# Side-chain preferences of an antibody Fv against an EfeO-type cupredoxin-like domain

A glutamate in a surface loop distinguishes the site studied here, on an EfeO-type cupredoxin-like domain-containing protein from Actinomycetes. The starting antibody Fv meets it with its light chain (VL), while the heavy chain (VH) reaches across to neighbouring strands. All structures and changes in binding described here are computed predictions rather than laboratory measurements.

Target sequence: MIHISSFRYEVPASVAPGATVSVMNMDGENHTVTADSGNAFDAKATAGTTVTFVAPAKAGTYPFHCAYHANMHGVLVVK

Starting design: VH: EVQLLESGGGLVQPGGSLRLSCAASGFTISKYEMSWVRQAPGKGLEWVSSISFITGRTYYADSVKGRFTISRDNSKNTLYLQMNSLRAEDTAVYYCARFNTFGKPPGTYLDVWGQGTTVTVSS VL: QAVLTQPASLSASPGASASLTCTLRSGLNVGRYTIYWYQQKPGSPPQYLLRYGMDSSKQQGSGVPSRFSGSKDASANAGILLISGLQSEDEADYYCMIGNNGDWVFGGGTKLTVL

Predicted starting complex, target first:
Amino acid sequence: MIHISSFRYEVPASVAPGATVSVMNMDGENHTVTADSGNAFDAKATAGTTVTFVAPAKAGTYPFHCAYHANMHGVLVVK
Amino acid sequence: EVQLLESGGGLVQPGGSLRLSCAASGFTISKYEMSWVRQAPGKGLEWVSSISFITGRTYYADSVKGRFTISRDNSKNTLYLQMNSLRAEDTAVYYCARFNTFGKPPGTYLDVWGQGTTVTVSS
Amino acid sequence: QAVLTQPASLSASPGASASLTCTLRSGLNVGRYTIYWYQQKPGSPPQYLLRYGMDSSKQQGSGVPSRFSGSKDASANAGILLISGLQSEDEADYYCMIGNNGDWVFGGGTKLTVL
Repeated sequence: MIHISSFRYEVPASVAPGATVSVMNMDGENHTVTADSGNAFDAKATAGTTVTFVAPAKAGTYPFHCAYHANMHGVLVVK
Repeated sequence: EVQLLESGGGLVQPGGSLRLSCAASGFTISKYEMSWVRQAPGKGLEWVSSISFITGRTYYADSVKGRFTISRDNSKNTLYLQMNSLRAEDTAVYYCARFNTFGKPPGTYLDVWGQGTTVTVSS
Repeated sequence: QAVLTQPASLSASPGASASLTCTLRSGLNVGRYTIYWYQQKPGSPPQYLLRYGMDSSKQQGSGVPSRFSGSKDASANAGILLISGLQSEDEADYYCMIGNNGDWVFGGGTKLTVL
């Protein structure tokens, strides 16, 4: 599960290929989990909600960001 | 009644160490993101450190990384700040503060502050 | 250059309005940050006032009068705290705050004097 609080991502060490990944947004703001490239994922988490997305099928390292807020970054490791 | 009470401040020489404590009452600290915020004499506020209530991960301002350690003891409902390698610029009032986790909408603002404890780093 | 810049002081008369600015450093875009505001009276810790975010909705702290409001001025790259109908108890220091790159950053604060 990815947790969002204080304009930060707390990301699990890794996820399995094709796994359902939960995003719990604890902030009072809307956030996203948007892959930096390749449109690999783009999960929109409304304030105070939990949403899901499907992890990439290929193993690898996937940097991501919030599409709404500057300087929010994380890395999803698929293995 | 929700309260935070800091202690452990004092006078210390550069290079010295202090441990600040923050006793919480009226709520359980393990259910909130807890923070330290400092204010140098006649200056503004500076966020120092936070600890996540979900994961226990710790976060620090660049000015204190490697020197300060935030921690908590849930059995004592107490937050700590271990300060090592103290410098003159660390002189400040240190506030313990709570991020609002259960407000609506769920929060990212500091809703409960202690009265502060003073740290003076001077030769 | 500081991440957030606030004027050091501002004076206004009782009953008037005060507009407190919080300017983001060049290279940052105020449209992409939520601006949080805190009030601090002498001898007391800060108190949360409100925030103004991406959706232009504001969130008031508990017990904060409606005469306090937030906005953004995109052309000035600034968050704005507007205090209307100024009262003597509004005399205080005011701090803005943003979340930036996993850190929290405060502005230097504005001392508001009500004369």

Numbering is sequential along each chain and follows no antibody scheme. Binder residues are marked VH or VL, and unmarked residues belong to the target. Each mutant is built on the best design so far and compared with it.

## CDR-H2 and the CDR-L1 arginine

For this binder, VH Arg57→Pro + VL Asn100→Arg is predicted to hinder binding. Proline still rests against target Glu10, as the arginine does, but VH Thr55 stops packing on that glutamate and VH Tyr59 loses its hydrogen bond to it, perhaps because proline constrains the loop. At VL 100, a hydrogen bond to target Asn71 gives way to a glancing contact.

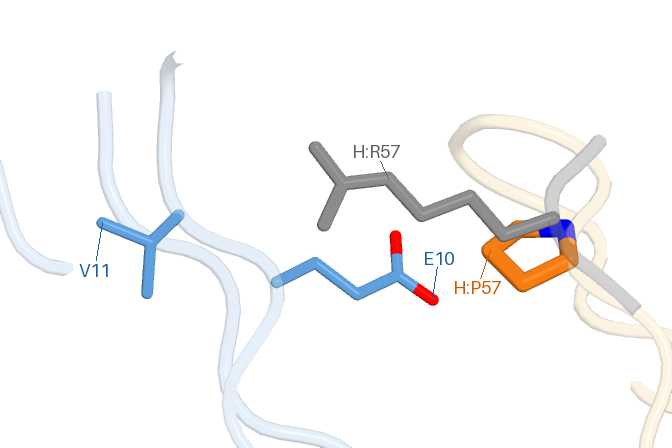
VH Arg57→Pro beside target Glu10 and Val11, with the old side chain in gray, the new one in orange and target residues in blue. In every panel, a dashed line is a polar contact in that particular model; a bond that most other predictions lack is treated as absent in the text.

Engineered into the starting design, VH Ser52→Arg + VH Arg57→Lys + VL Arg32→Phe greatly loosens predicted binding. VL Arg32 ordinarily hydrogen-bonds to the backbone of target Cys66, Ala67 and His69, which a phenyl ring cannot do. Both VH substitutions lie beside Glu10, where a much larger residue at VH 52 might cause crowding. The mutant cannot be placed reliably on the target, so both explanations are inferences.

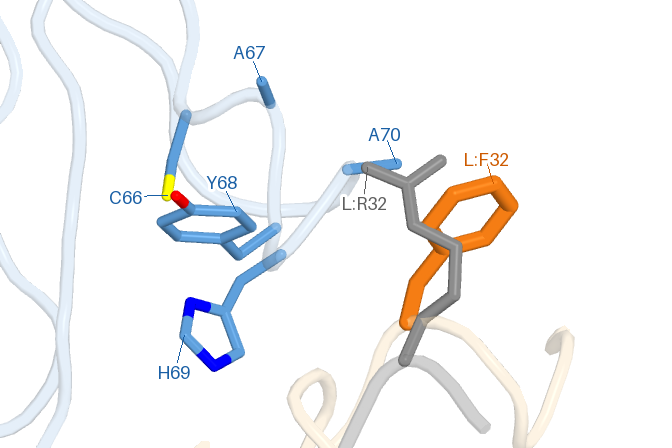
VL Arg32→Phe beside the target loop from Cys66 to Ala70.

## CDR-L1 and CDR-H3

With VH Ile54→Gly + VH Gly107→Leu + VL Tyr33→Thr, the binder is expected to bind far less tightly. No dependable complex emerges, leaving only the original contacts as a guide. Glycine removes the side chain that lies against target His3 and Met26, and threonine is probably too short to reproduce the tyrosine's packing on Ala70 and hydrogen bond to Asn71. VH Gly107 has no persistent contact to lose.

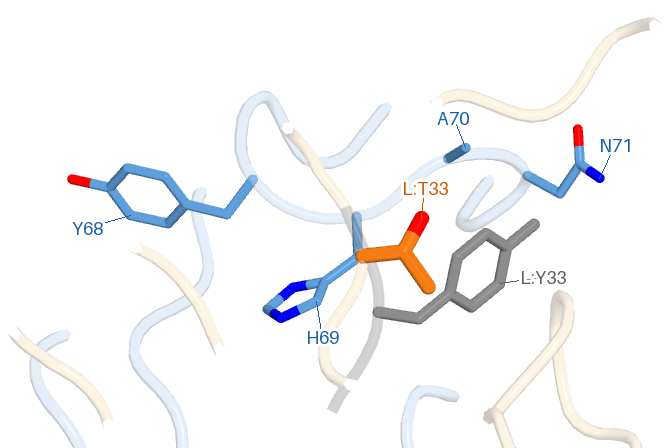
VL Tyr33→Thr with target Tyr68, His69, Ala70 and Asn71.

According to the structural model, VH Thr108→Tyr + VL Thr34→Ile sharply decreases binding. VH Thr108 fits against target Phe7 and Asp27, where a tyrosine may lack room. VL Thr34 hydrogen-bonds to Glu29, the loop glutamate, and isoleucine keeps the branched shape without the hydroxyl. The mutant's position on the target is too uncertain to confirm either effect.

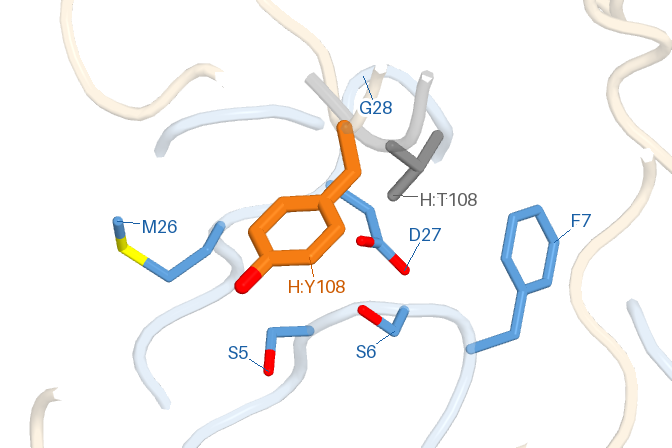
VH Thr108→Tyr among target residues Ser5 to Phe7 and Met26 to Gly28.

## CDR-L2 and the target loop around Glu29

The combination VH Pro105→Gly + VL Thr34→Gly + VL Met54→Ser is predicted to hinder binding severely. It removes both the threonine hydroxyl that engages target Glu29 and the methionine that lies against Tyr68. VH Pro105 makes no lasting contact, although glycine could make its loop more flexible. Without a trustworthy model of the complex, these remain possibilities.

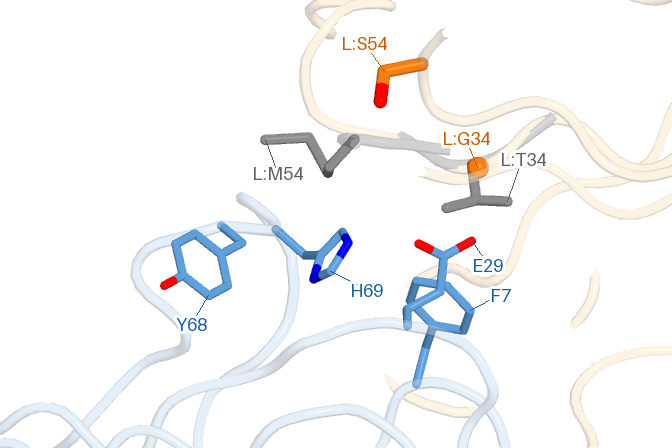
VL Thr34→Gly + VL Met54→Ser with target Phe7, Glu29, Tyr68 and His69.

Introduced into the starting design, VH Asp111→Gly + VL Ser56→Thr tightens predicted binding. The threonine forms a hydrogen bond to target Asn30, whereas the serine has no stable contact, and its extra methyl group may help orient the hydroxyl. VH 111 makes no consistent contact before or after, but removing its charge could act indirectly, so neither substitution can take sole credit. Both are carried forward in the new best design so far.

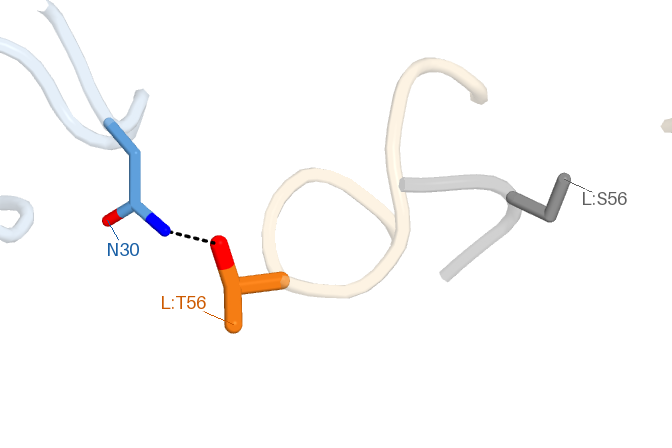
VL Ser56→Thr beside target Asn30, with the old binder laid onto the new pose.

With VL Arg32→Gln + VL Tyr36→Arg + VL Ser57→Gly, the binder is expected to bind less tightly. VL Arg36 forms a salt bridge with target Glu29, replacing the tyrosine's hydrogen bond there and its packing on Phe7, while the bond from VL Ser57 to Glu29 disappears. VL Gln32 leans on Tyr68 and bonds to His69 through its own backbone, but lacks the arginine's side-chain bonds to the target backbone. The binder also shifts, and VL Tyr33 leaves Ala70 and Asn71 for Phe7 and His69. The added charge pair apparently does not repay this rearrangement.

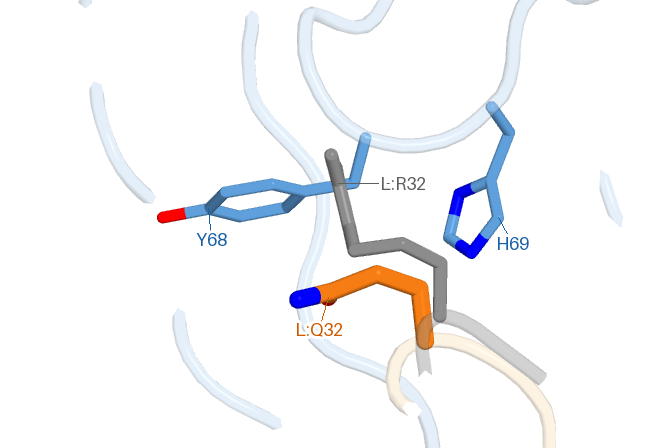
VL Arg32→Gln near target Tyr68 and His69, with the old binder laid onto the new pose.

According to the model, VH Gly107→Asn + VL Met54→Val + VL Gly102→Asp decreases binding. Valine still packs against target Tyr68 and adds His69, and VH 107 only grazes Gly28 in either form. The clearer loss is at VL 102, where glycine's backbone hydrogen-bonds to Ser6 and Arg8 but aspartate merely brushes Arg8, despite their opposite charges. Glycine may permit a closer approach of the main chain. The bonds from VL Thr56 to Asn30 and VL Ser57 to Glu29 also lapse.

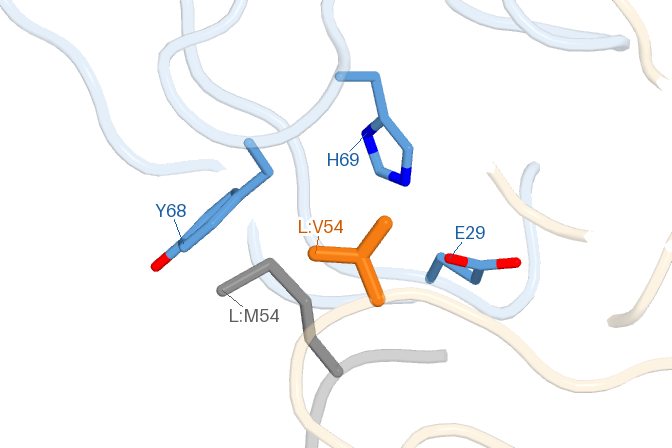
VL Met54→Val with target Glu29, Tyr68 and His69.

For this binder, VL Thr34→Gly + VL Met54→Ser is predicted to hinder binding. This time the pair appears with VH Pro105 intact, and its contacts can be followed. Glycine hardly reaches target Glu29, and serine gives up the packing on Tyr68. VL Arg32, VL Thr56 and VL Ser57 lose hydrogen bonds to His69, Asn30 and Glu29 respectively, suggesting that the smaller side chains leave their neighbours less well supported.

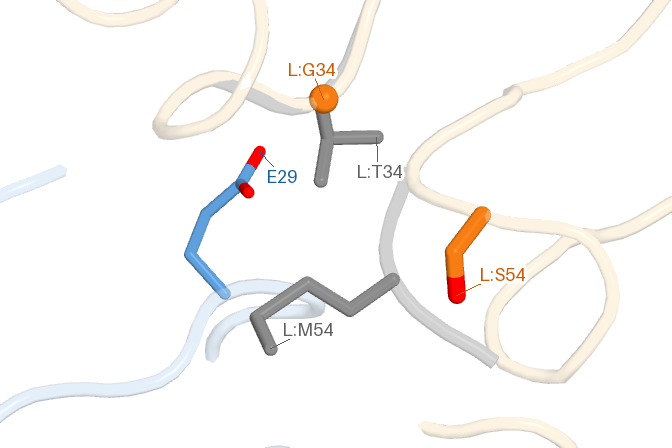
VL Thr34→Gly + VL Met54→Ser near target Glu29, with the old binder laid onto the new pose.

## CDR-L1 against target Ala70 and Asn71

Engineered into the best design so far, VH Ile54→Leu + VL Tyr33→Pro markedly loosens modelled binding. Leucine keeps the packing on target His3 and also reaches Met26. Proline, however, forfeits the tyrosine's contacts with Ala70 and Asn71, and the adjacent VL Arg32 loses hydrogen bonds to the backbone of His69 and Ala70. VL Thr56 also releases Asn30. The pattern suggests a distorted CDR-L1, although proline is not tested alone.

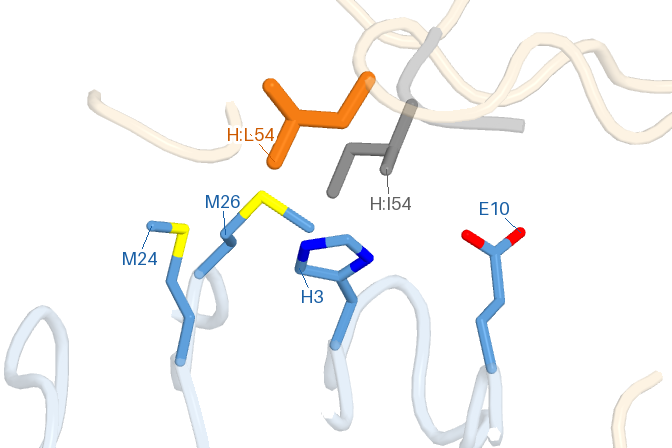
VH Ile54→Leu with target His3, Glu10, Met24 and Met26.

With VH Tyr109→Phe + VL Tyr33→Leu, the binder is expected to bind much less tightly. VH 109 has no regular target contact with either ring. Leucine cannot supply the hydrogen bond to Asn71 and only skims Tyr68 and Ala70, while VL Arg32 again loses its bond to the His69 backbone. New contacts from VL Arg51 to Glu29 and VL Asn101 to His73 appear insufficient to compensate.

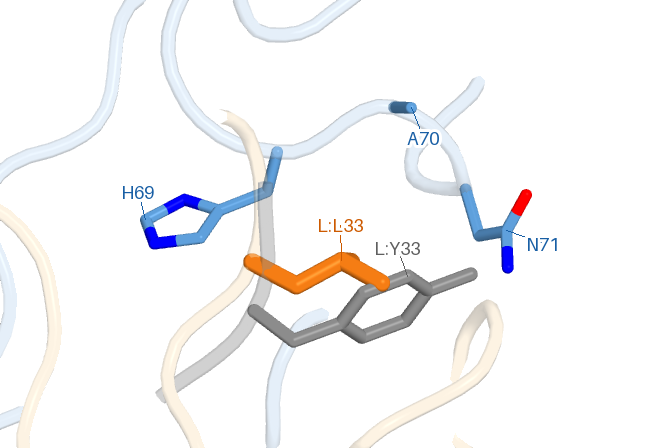
VL Tyr33→Leu beside target His69, Ala70 and Asn71.

## Hydroxyl groups facing the target glutamates

In the structural model, VH Tyr59→Asn + VL Ser57→Phe greatly decreases binding. VH Tyr59 normally lies against target Arg8 and hydrogen-bonds to Glu10, a span that asparagine probably cannot cover. At VL 57, a bulky nonpolar ring replaces a hydroxyl bonded to Glu29. Both glutamates may thus lose a partner, though no reliable bound arrangement is available to show it.

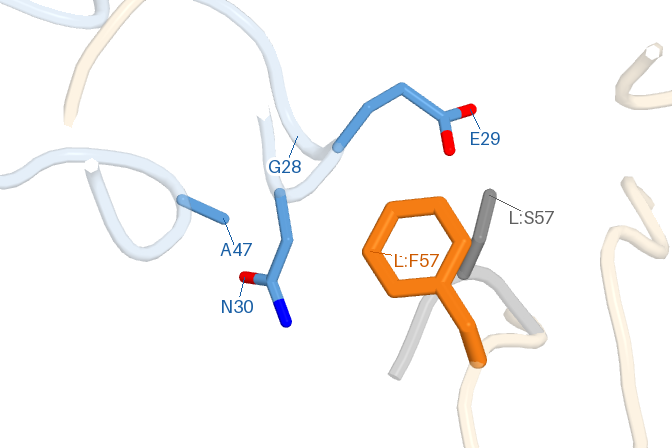
VL Ser57→Phe near target Gly28, Glu29, Asn30 and Ala47, with the mutant laid onto the earlier design's pose.

The pair VL Thr34→Gly + VL Thr56→Ser is predicted to hinder binding. Glycine hydrogen-bonds to target Glu29 through its backbone but cannot replace the threonine's packing. Returning VL 56 to serine removes the bond to Asn30. VL Arg32 also rearranges, bonding to His69 through its backbone instead of its side chain and losing its hold on Ala70.

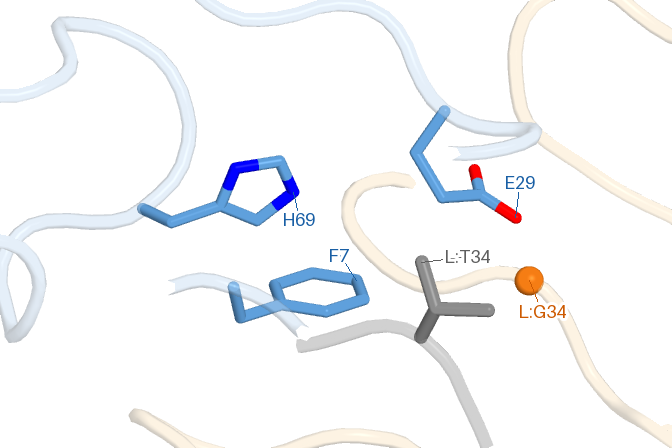
VL Thr34→Gly with target Phe7, Glu29 and His69.

## CDR-L1 and the surface around target Phe7

Built into the best design so far, VL Leu28→Trp + VL Tyr33→Asn + VL Tyr36→Leu tightens predicted binding. Tryptophan packs against target Asn71, which the leucine scarcely reaches. The other substitutions surrender contacts: VL Asn33 only brushes Ala70 and Asn71, and VL Leu36 no longer engages Phe7 or Glu29. Hydrogen bonds from VL Arg32 to His69, VL Thr56 to Asn30 and VL Asn100 to Asn71 go as well.

In exchange, VH Phe99 meets Ser6, VH Tyr109 bonds to the Gly28 backbone, and VL Thr34 packs against Phe7. Removing the tyrosines may let CDR-H3 settle closer while tryptophan covers Asn71, but the contributions cannot be separated. All three substitutions are carried forward.

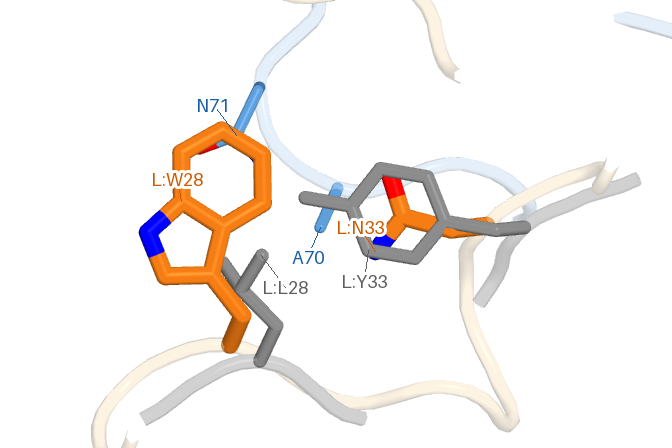
VL Tyr33→Asn + VL Leu28→Trp beside target Ala70 and Asn71.

With VH Phe99→Ile + VL Thr34→Ser, the binder is expected to bind about as tightly as before. Serine retains the hydrogen bond to target Glu29 and the packing on Phe7, though not the threonine's other contacts. Isoleucine largely withdraws from Ser6, and VH Tyr109 leaves Phe7 and Asp27. New contacts from VH Phe102 to Asp27, and from VH Thr108 to Ser6 and Asp27, plausibly offset these losses. Neither substitution is kept.

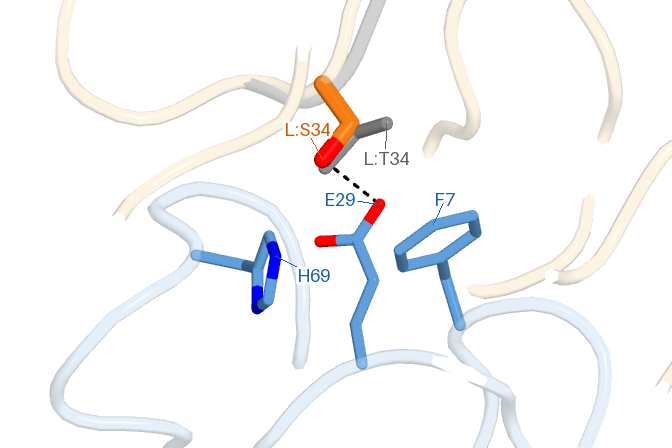
VL Thr34→Ser with target Phe7, Glu29 and His69.

According to the model, VH Ile54→Met + VL Thr34→Asn strongly decreases binding. Methionine preserves the packing on target His3 and Met26. Asparagine, although polar, loses the hydrogen bonds to Glu29 and His69 and makes only slight contact with Phe7. Several VH contacts are redistributed, and the bond from VH Glu33 to Ser5 is lost. Polarity alone seems insufficient at VL 34, where a short side chain with a hydroxyl may fit best.

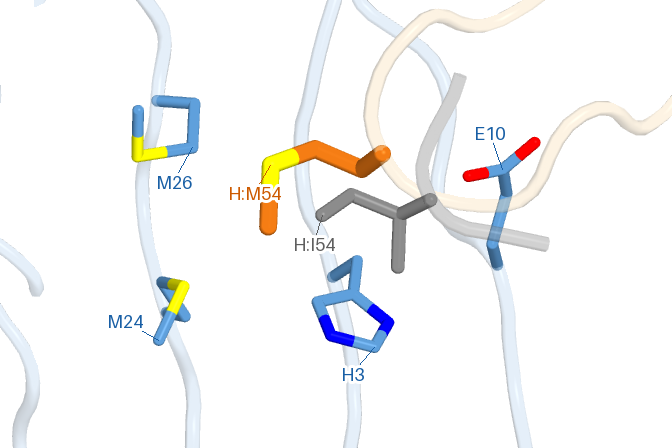
VH Ile54→Met with target His3, Glu10, Met24 and Met26.

For this binder, VH Tyr59→Glu + VL Asn33→His is predicted to hinder binding severely. Glutamate removes the ring lying on target Arg8 and may repel Glu10, which accepts a hydrogen bond from the tyrosine. The marginal contacts of VL Asn33 say little about the effect of histidine, and the mutant yields no convincing complex in which to examine it.

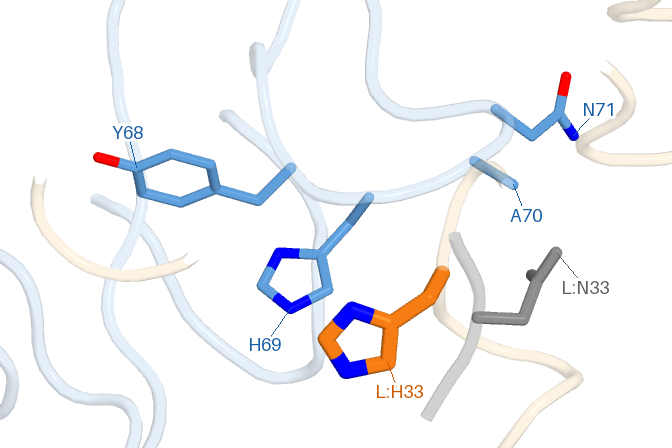
VL Asn33→His beside target Tyr68, His69, Ala70 and Asn71.

## The interface as a whole

The best design overall carries VH Asp111→Gly + VL Leu28→Trp + VL Tyr33→Asn + VL Tyr36→Leu + VL Ser56→Thr. It is predicted to bind far better than the starting design, and its interface is modelled with confidence.

Final design: VH: EVQLLESGGGLVQPGGSLRLSCAASGFTISKYEMSWVRQAPGKGLEWVSSISFITGRTYYADSVKGRFTISRDNSKNTLYLQMNSLRAEDTAVYYCARFNTFGKPPGTYLGVWGQGTTVTVSS VL: QAVLTQPASLSASPGASASLTCTLRSGWNVGRNTILWYQQKPGSPPQYLLRYGMDTSKQQGSGVPSRFSGSKDASANAGILLISGLQSEDEADYYCMIGNNGDWVFGGGTKLTVL

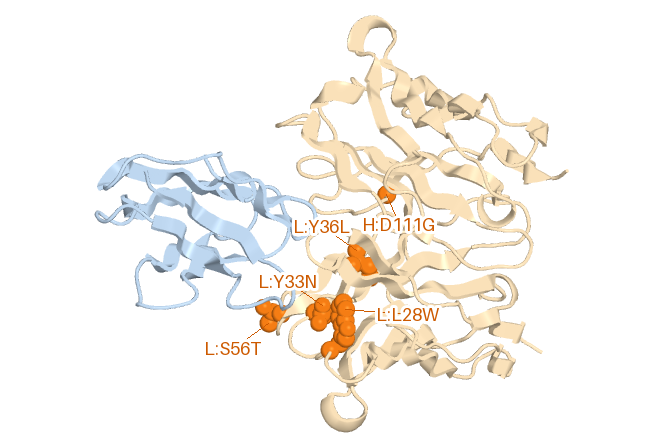
The final complex, with the target in pale blue, the binder in pale orange and side chains that differ from the start as orange spheres.

The predictions favor hydrogen-bond donors around the target's glutamates. Glu29 takes a salt bridge from VL Arg51 and a small hydroxyl residue, threonine or serine, at VL 34. Glu10 is met by the hydroxyls of VH Ser52, VH Thr55 and VH Tyr59. They also favor arginine at VL 32 for the target backbone around Cys66, and glycine at VL 102 for a close approach to Phe7 and Arg8.

Large nonpolar and aromatic side chains provide much of the modelled packing: VL Trp28 on Asn71, VL Met54 on Tyr68 and His69, VH Tyr109 and VL Trp104 on Ser6 and Phe7, and VH Phe53, VH Ile54 and VH Phe102 around Met26. VL 33 appears to depend on context, since the only replacement for its tyrosine found in an improved mutant is asparagine, accompanied by VL Trp28 and VL Leu36.

Because every mutant combines substitutions, these preferences are inferences. With that caution, the predictions argue against glycine, isoleucine or asparagine at VL 34, proline at VH 57 or VL 33, and replacing VL Arg32 or VH Tyr59, particularly with an acid beside Glu10.